# Tuning a helical minibinder against a VOC domain protein

A surface that mixes aromatic rings with charged side chains poses a chemical dilemma: covering the rings can be rewarding, but burying a polar group without a partner is costly. A 76-residue minibinder faced such a surface on a VOC domain-containing protein from a Dehalococcoidia bacterium.

Target sequence: MGRGRICRNRAASLWSEDRRGTVTEIRPCFAAFHVEDLEASARFYRDGLGIDLKPNDDPRHEEISWHDPYFHFALFPKEAPREPSLGLFVEDLDVAHERLVGMGAQVDREPYVAPWGREARYLDPDGNLISITERKTHRTQGQ

Starting binder: DEEAEEIVEEVKEKAEELLSSEGVSSNSKSYAKLAQKVLSEYEESDSNDELLEQLEILQLNIRRMLAYYNSSIEKQ

The predicted pose of the binder on its target:
């Protein structure tokens, strides 16, 4: 039953059957900022933190970015089109979508298929644009 | 593991494709080299689950980079 943790008359059914941890893992996959001065910001991250942001091949706008194996960090010019500022991987996009819609989230872009996988976009309650990309866990971890 | 083998082969193939592509950005080349490094570490390991997860993420991002690259050359 929905709730902040309803009473356990449902058979003290431990919440493992309803727990989100058994279905969907959430992992941050990127962050991005729109900045006034791309070169000044690039110097800040490069010289201050050793993060060497470099141009990429996005045909839609100028962007500099940096990666490690798990995470993507990008900067856009202030005038560039709006892009998600936070990206998350989820294991099951349909479950995440239904949950967010059930909470009344604004959908910016319905689930769609891209060459890199399924993804969708939402606005959080403060209007931050969030990207959610489906990534299934590898099958050998079921044991 | 058949799924793991498929991931390894795709990342290997697509990383090489990025590196051999004319005019591809330095960021994409750097990412492809990172992918090759992770592949090498994975192949030397005993089925390291953390490295496999990295390869899964690299696979998605390399697909995205190739898609963007191909779009960029179509505009020429």
């Amino acid at each position: 039953m929905g709730r902040g943790r309803i009473c356990r008359n449902r058979a003290a059914s431990l919440w493992s059957e309803d727990r989100r941890g058994t279905v969907t893992e959430i992992r941050p996959c990127f962050a991005a900022f729109h900045v006034e001065d791309l070169e000044a910001s690039a110097r800040f991250y490069r010289d201050g933190l050793g993060i060497d942001l470099k141009p990429n091949d996005d045909p839609r706008h100028e962007e500099i970015s940096w990666h490690d194996p798990y995470f993507h960090f990008a900067l856009f010019p202030k005038e560039a089109p709006r892009e998600p500022s936070l990206g998350l991987f989820v294991e099951d996009l349909d479950v995440a979508h239904e949950r967010l819609v059930g909470m009344g989230a604004q959908v910016d872009r319905e689930p769609y298929v891209a060459p890199w996988g399924r993804e969708a976009r939402y606005l959080d309650p403060d209007g931050n644009l969030i990207s959610i990309t489906e990534r299934k866990t590898h099958r050998t971890q079921g044991q | 593991d058949e799924e793991a083998e498929e991931i390894v082969e795709e990342v290997k193939e697509k990383a090489e494709e990025l590196l051999s592509s004319e005019g591809v950005s330095s960021n994409s080349k750097s990412y492809a080299k990172l992918a090759q490094k992770v592949l090498s570490e994975y192949e030397e390991s005993d089925s390291n689950d953390e490295l496999l997860e990295q390869l899964e993420i690299l696979q998605l991002n390399i697909r995205r980079m190739l898609a963007y690259y191909n779009s960029s050359i179509e505009k020429q």

Nothing was tested at the bench; all structures and binding effects were computed. Each mutant was built on the best design so far, called the baseline, and compared with it. Swaps always refer to the binder.

## L34N/L52F/R64D

In the presence of L34N/L52F/R64D, predicted binding appeared greatly diminished, and the baseline stayed. In the binder, Leu34 of helix 2 had rested on target Asp68 and Pro69, while Leu52 and Arg64 of helix 3 had covered target His138 and Trp116. The mutant could not be placed reliably, so neither its contacts nor the swap responsible could be identified.

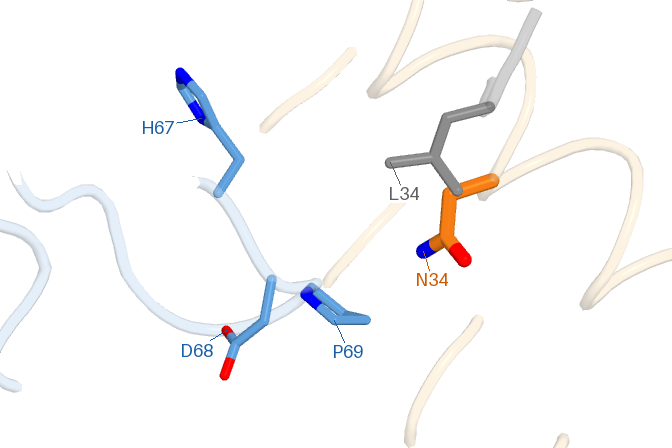
L34N near target His67, Asp68 and Pro69, with the old side chain gray, the new one orange and target residues blue. In every panel, a dashed line is a polar contact in that particular model; a bond that most other predictions lack is treated as absent in the text.

## D49K

With D49K made, binding was likely to be comparable, and the swap was dropped. Asp49, in binder helix 3, had hydrogen-bonded to target Gln141, whereas lysine found no lasting partner. Binder Ser25 and Ser28 also lost their bonds to target Asp57, suggesting that these polar links contributed little.

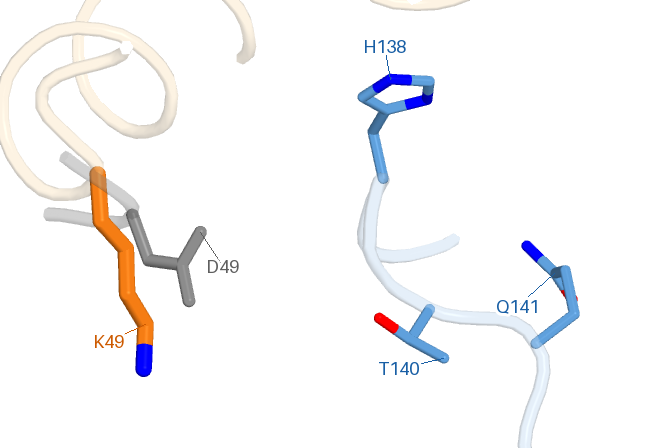
D49K with target His138, Thr140 and Gln141.

## I57N/L60Y/N61Y

The predicted interface for I57N/L60Y/N61Y was far better than the baseline's, and this helix 3 mutant became the new baseline. Binder Asn57 traded isoleucine's packing on target Tyr70, Phe89 and Arg135 for hydrogen bonds to target Arg27 and the Pro69 backbone. Binder Tyr60 kept leucine's contacts with target Phe89 and Arg135 and also reached Cys29, Trp116 and Thr133.

At binder position 61, asparagine had made no stable contact, but tyrosine packed against target Cys29 and His72 and hydrogen-bonded to their backbones. Larger rings plausibly filled unused space, although the binder also shifted its pose and no swap could be credited alone.

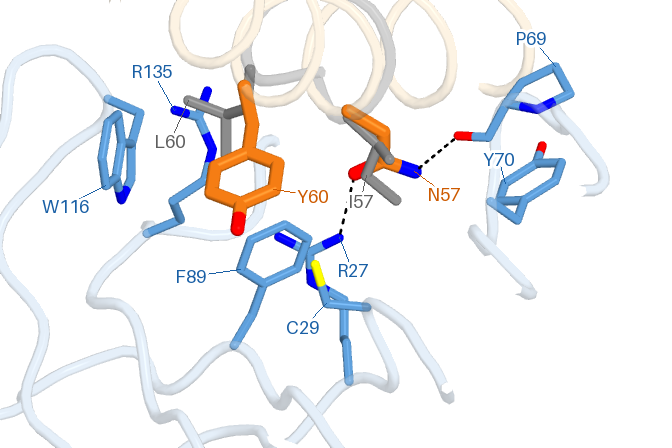
L60Y and I57N among target Arg27, Cys29, Pro69, Tyr70, Phe89, Trp116 and Arg135.

## K12R

Under K12R, predicted affinity held steady, and the swap was not kept. Neither lysine nor arginine at this position in binder helix 1 engaged the target consistently.

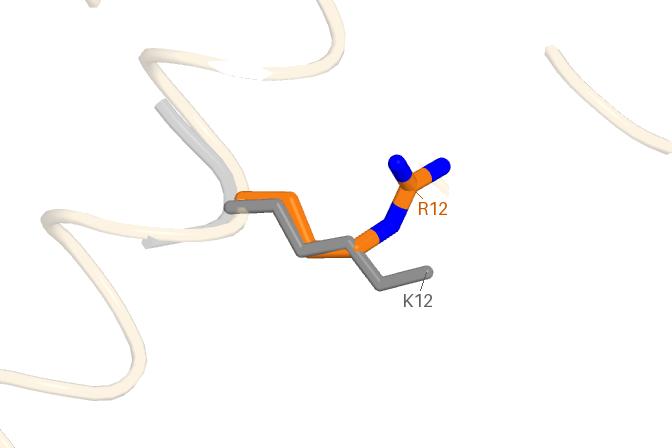
K12R, with no target residue close enough to be drawn.

## N27I

In the presence of N27I, modelled binding appeared enhanced, and the swap joined the baseline. Asn27, in binder helix 2, had hydrogen-bonded to target Glu63 and His67. Isoleucine packed on Glu63 instead, while retaining the backbone bond and packing with target Asn56. Binder Ser30 took over hydrogen bonding to His67. A branched hydrocarbon probably paid less than an amide to shed its water here.

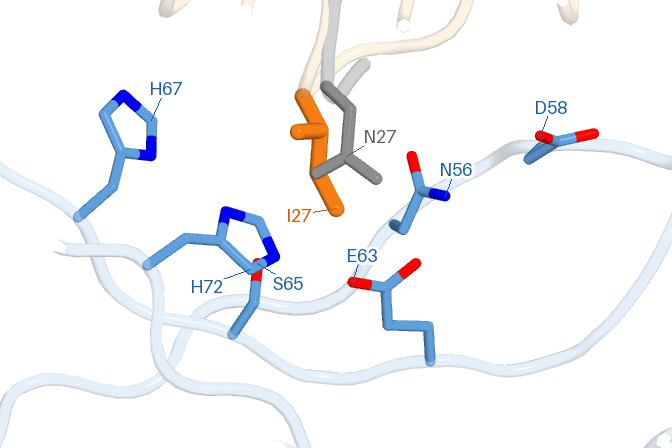
N27I near target Asn56, Glu63, Ser65 and His67.

## L52S/Q54F/R64F

With L52S/Q54F/R64F made in helix 3, binding was likely to be much poorer, and the baseline stood. Binder Ser52 lost leucine's contact with target His138. Binder Phe54 still lay against target Pro69 and Tyr70 but could not reproduce glutamine's hydrogen bond to Tyr70. Binder Phe64 stayed on target Trp116 but lacked arginine's salt bridge to target Glu119. Any of these losses might have contributed.

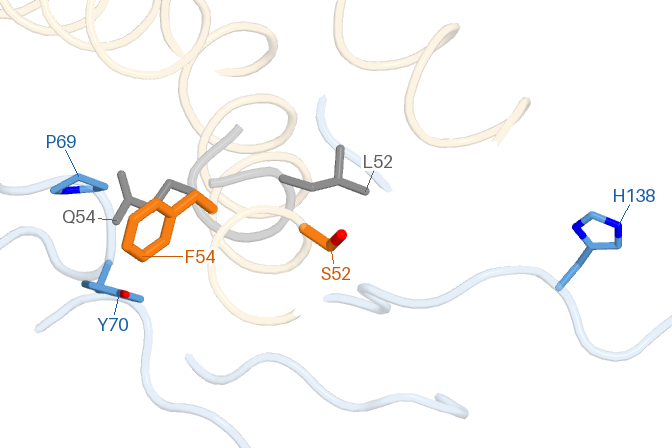
Q54F and L52S with target Pro69, Tyr70 and His138.

## S26L

The predicted interface for S26L was about equal to the baseline's, so serine stayed. The hydroxyl of Ser26, in binder helix 2, had hydrogen-bonded to target Pro55 and Asp57. Leucine packed on Asp57 and preserved the main-chain bond to it, perhaps an even trade.

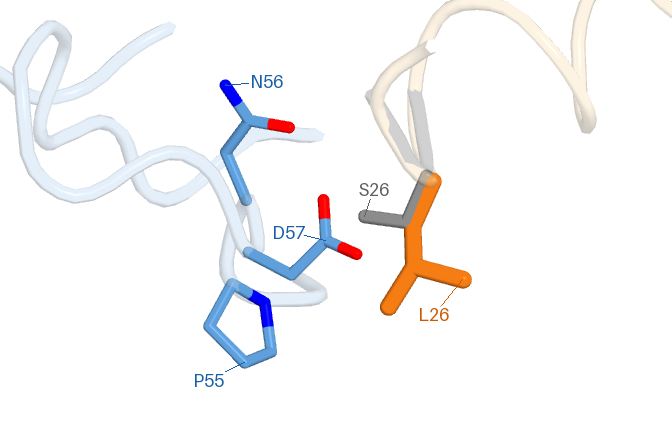
S26L beside target Pro55, Asn56 and Asp57.

## E53D/Y61R/Y68Q

Under E53D/Y61R/Y68Q, predicted affinity went down, and these helix 3 swaps were discarded. Binder Asp53 kept glutamate's salt bridge to target Arg27 and added one to Arg135. Binder Arg61 still reached target Cys29 and His72 but lost tyrosine's contacts with Tyr70 and Phe71. Binder Gln68 let go of target Arg60 and Trp116. Lost aromatic packing was a plausible cause, though it was not isolated.

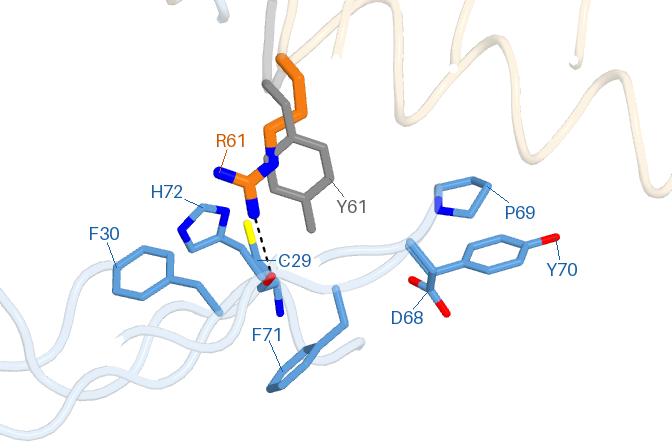
Y61R near target Cys29, Tyr70, Phe71 and His72.

## E53N

In the presence of E53N, predicted binding appeared diminished, so glutamate was retained. Glu53, in binder helix 3, had formed a salt bridge with target Arg27 and leaned on Tyr70. The shorter, neutral asparagine only grazed the surface, and binder Gln54 lost its hydrogen bond to target Tyr70. This arginine-flanked patch seemed to prefer a negative charge.

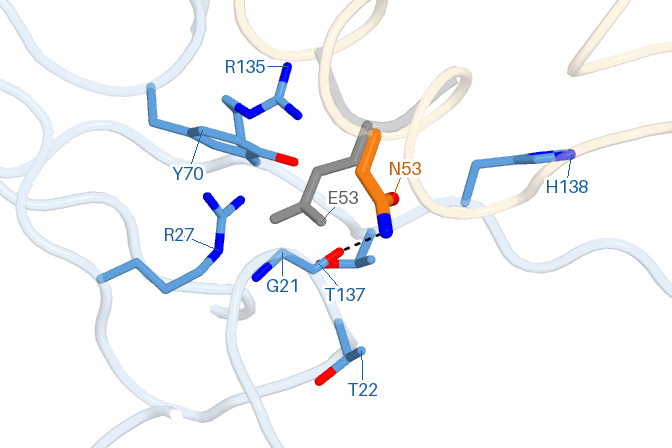
E53N with target Arg27, Tyr70, Arg135 and His138.

## E56T

With E56T made, binding was likely to be comparable, and the baseline was unchanged. Threonine in binder helix 3 preserved glutamate's packing on target Arg135 and His138 but lost the hydrogen bond to the His138 backbone, which was apparently dispensable.

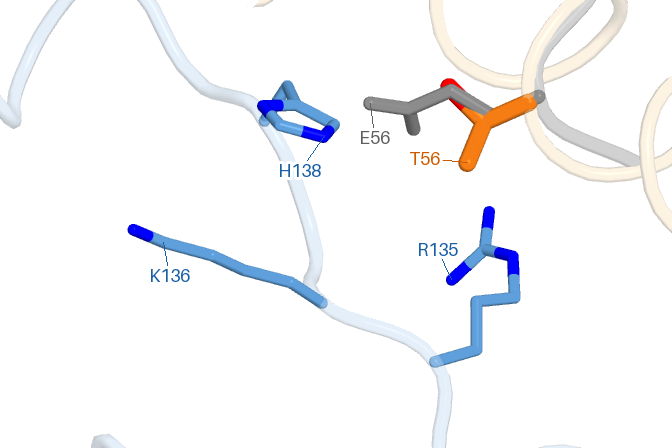
E56T beside target Arg135, Lys136 and His138.

## E56A

The modelled interface for E56A was roughly as good as the baseline's, and glutamate again stayed. Alanine lost contact with target Arg135 but still touched His138, whose backbone now bonded to binder Glu53. Position 56 seemed to need neither charge nor length.

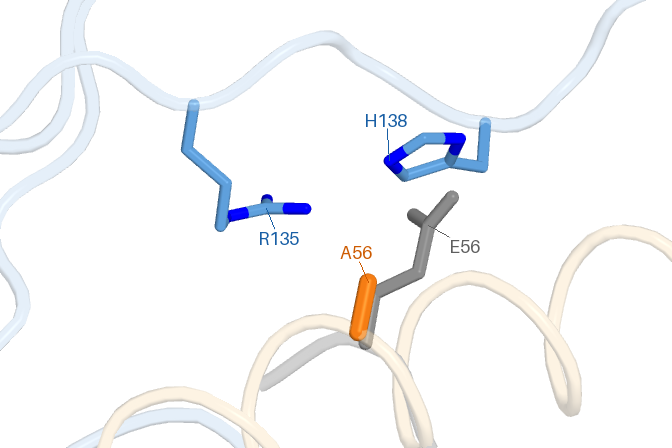
E56A beside target Arg135 and His138.

## Y60L

Under Y60L, predicted affinity held steady, and tyrosine remained in the baseline. Returning to leucine in binder helix 3 gave up target Cys29, Trp116 and Thr133 but left packing on Phe89 and restored it on Arg135. Binder Glu53 also gained a salt bridge to Arg135. In this background the ring was not essential, which argued against it alone explaining the earlier gain.

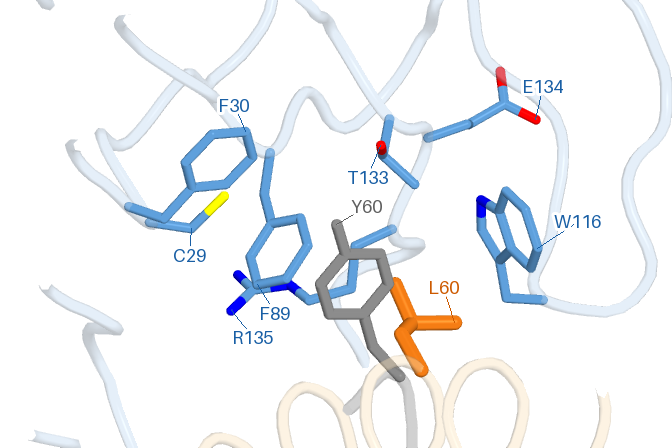
Y60L among target Cys29, Phe89, Trp116, Thr133 and Arg135.

## N57K

In the presence of N57K, modelled binding appeared unaffected, and the swap was set aside. Asparagine in binder helix 3 had hydrogen-bonded to target Arg135 and the Pro69 backbone. Lysine packed on target Tyr70 instead and brought its positive charge near target Arg27. The contacts did not clearly explain why this was tolerated.

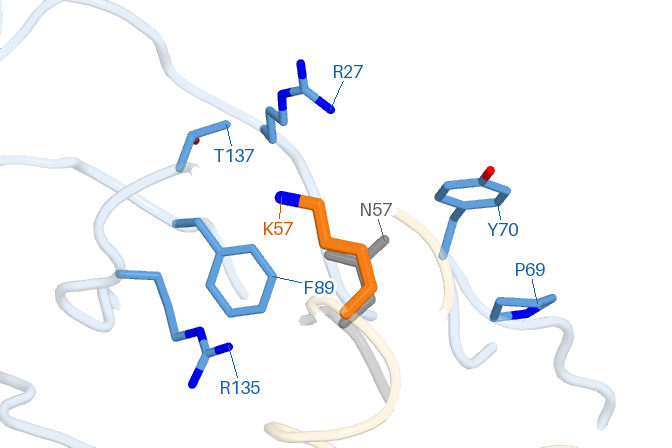
N57K near target Arg27, Pro69, Tyr70 and Arg135.

## S25D

With S25D made, binding was likely to be better, and the swap entered the baseline. Ser25, in the loop before binder helix 2, had only brushed the target. Aspartate packed against target Asn56 and hydrogen-bonded to it, and binder Ser26 gained a backbone bond to the same residue. This firmer hold presumably outweighed repulsion from nearby target Asp58.

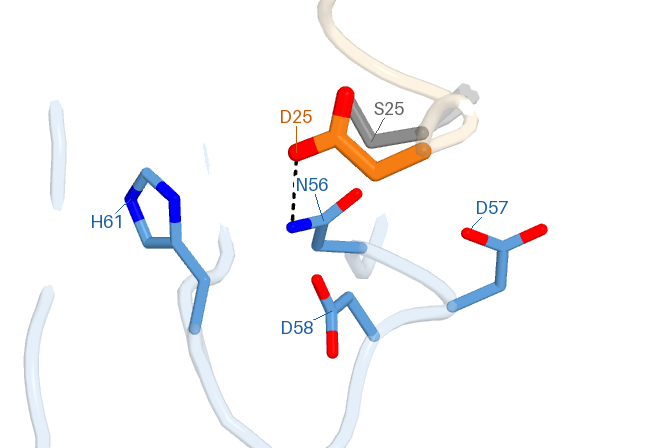
S25D near target Asn56, Asp57 and Asp58.

## R64M

The predicted interface for R64M was about level with the baseline's, so arginine stayed. Methionine in binder helix 3 kept the packing on target Trp116 while removing both the salt bridge to Glu119 and a like-charge approach to Arg121. Those effects may have cancelled, so losing the bridge was unlikely by itself to explain the results with aspartate or phenylalanine here.

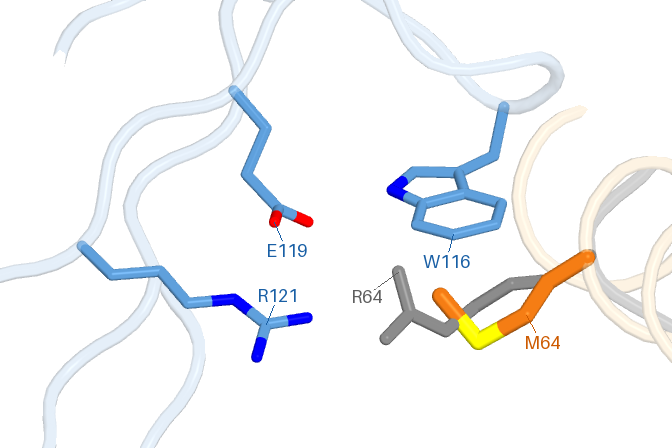
R64M with target Trp116, Glu119 and Arg121.

## Y61F/Y68E/S72E

Under Y61F/Y68E/S72E, predicted affinity held steady, and these helix 3 swaps were not adopted. Binder Phe61 lost tyrosine's hydrogen bonds to the target backbone but packed on Cys29 and His72. Binder position 68 made no lasting contact before or after. Where serine had only skimmed target Arg60, binder Glu72 formed a salt bridge and also bonded to target His61, though close to the negative Asp58. Either the hydroxyl at position 61 mattered little or these new contacts offset its loss.

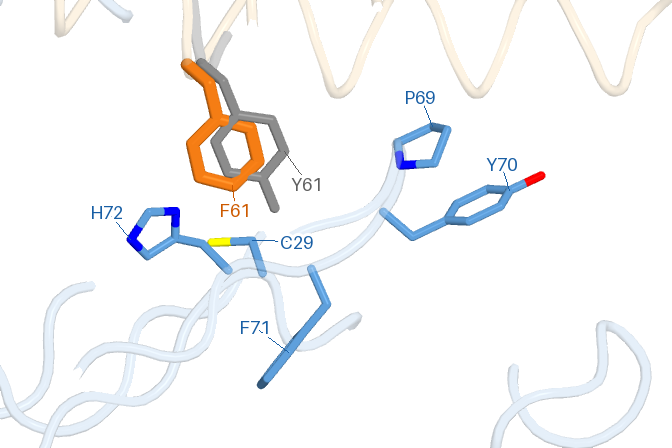
Y61F among target Cys29, Tyr70, Phe71 and His72.

## The resulting design

The best design carried S25D/N27I/I57N/L60Y/N61Y. It was predicted to bind far better than the starting binder, with a confidently modelled interface.

Final binder: DEEAEEIVEEVKEKAEELLSSEGVDSISKSYAKLAQKVLSEYEESDSNDELLEQLENLQYYIRRMLAYYNSSIEKQ

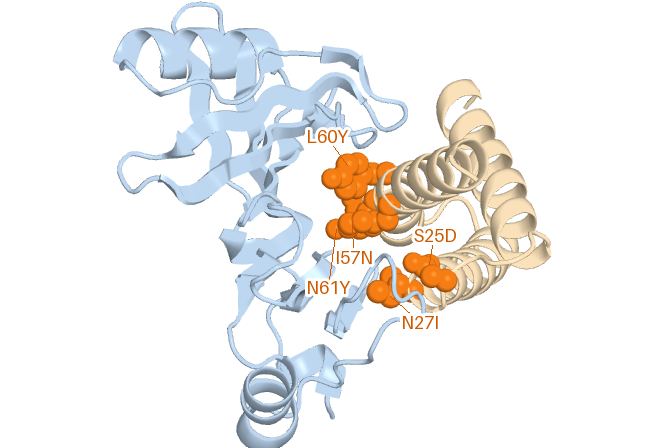
The final complex, with the target pale blue, the binder pale orange and side chains that differ from the start as orange spheres.

## What this target wants

Along binder helix 3, the predictions favored an acid at position 53 facing target Arg27 and a large hydrophobic side chain, tyrosine or leucine, at 60 over target Phe89. An aromatic ring at 61 against target Cys29 also looked favorable, although it was never tested alone. Position 64 accepted a long, flexible arginine or methionine across target Trp116, and positions 56 and 57 tolerated varied chemistry.

Around the start of helix 2, the predictions favored aspartate at binder position 25 to hydrogen-bond with target Asn56, and a branched hydrophobe at 27 to pack on target Asn56 and Glu63.

The clearest single change to avoid was replacing the acid at 53 with a short, neutral amide. Combinations that put arginine at 61, or replaced binder Leu52 and Arg64 together with either Leu34 or Gln54, were also disfavored, though the blame within them remained unresolved.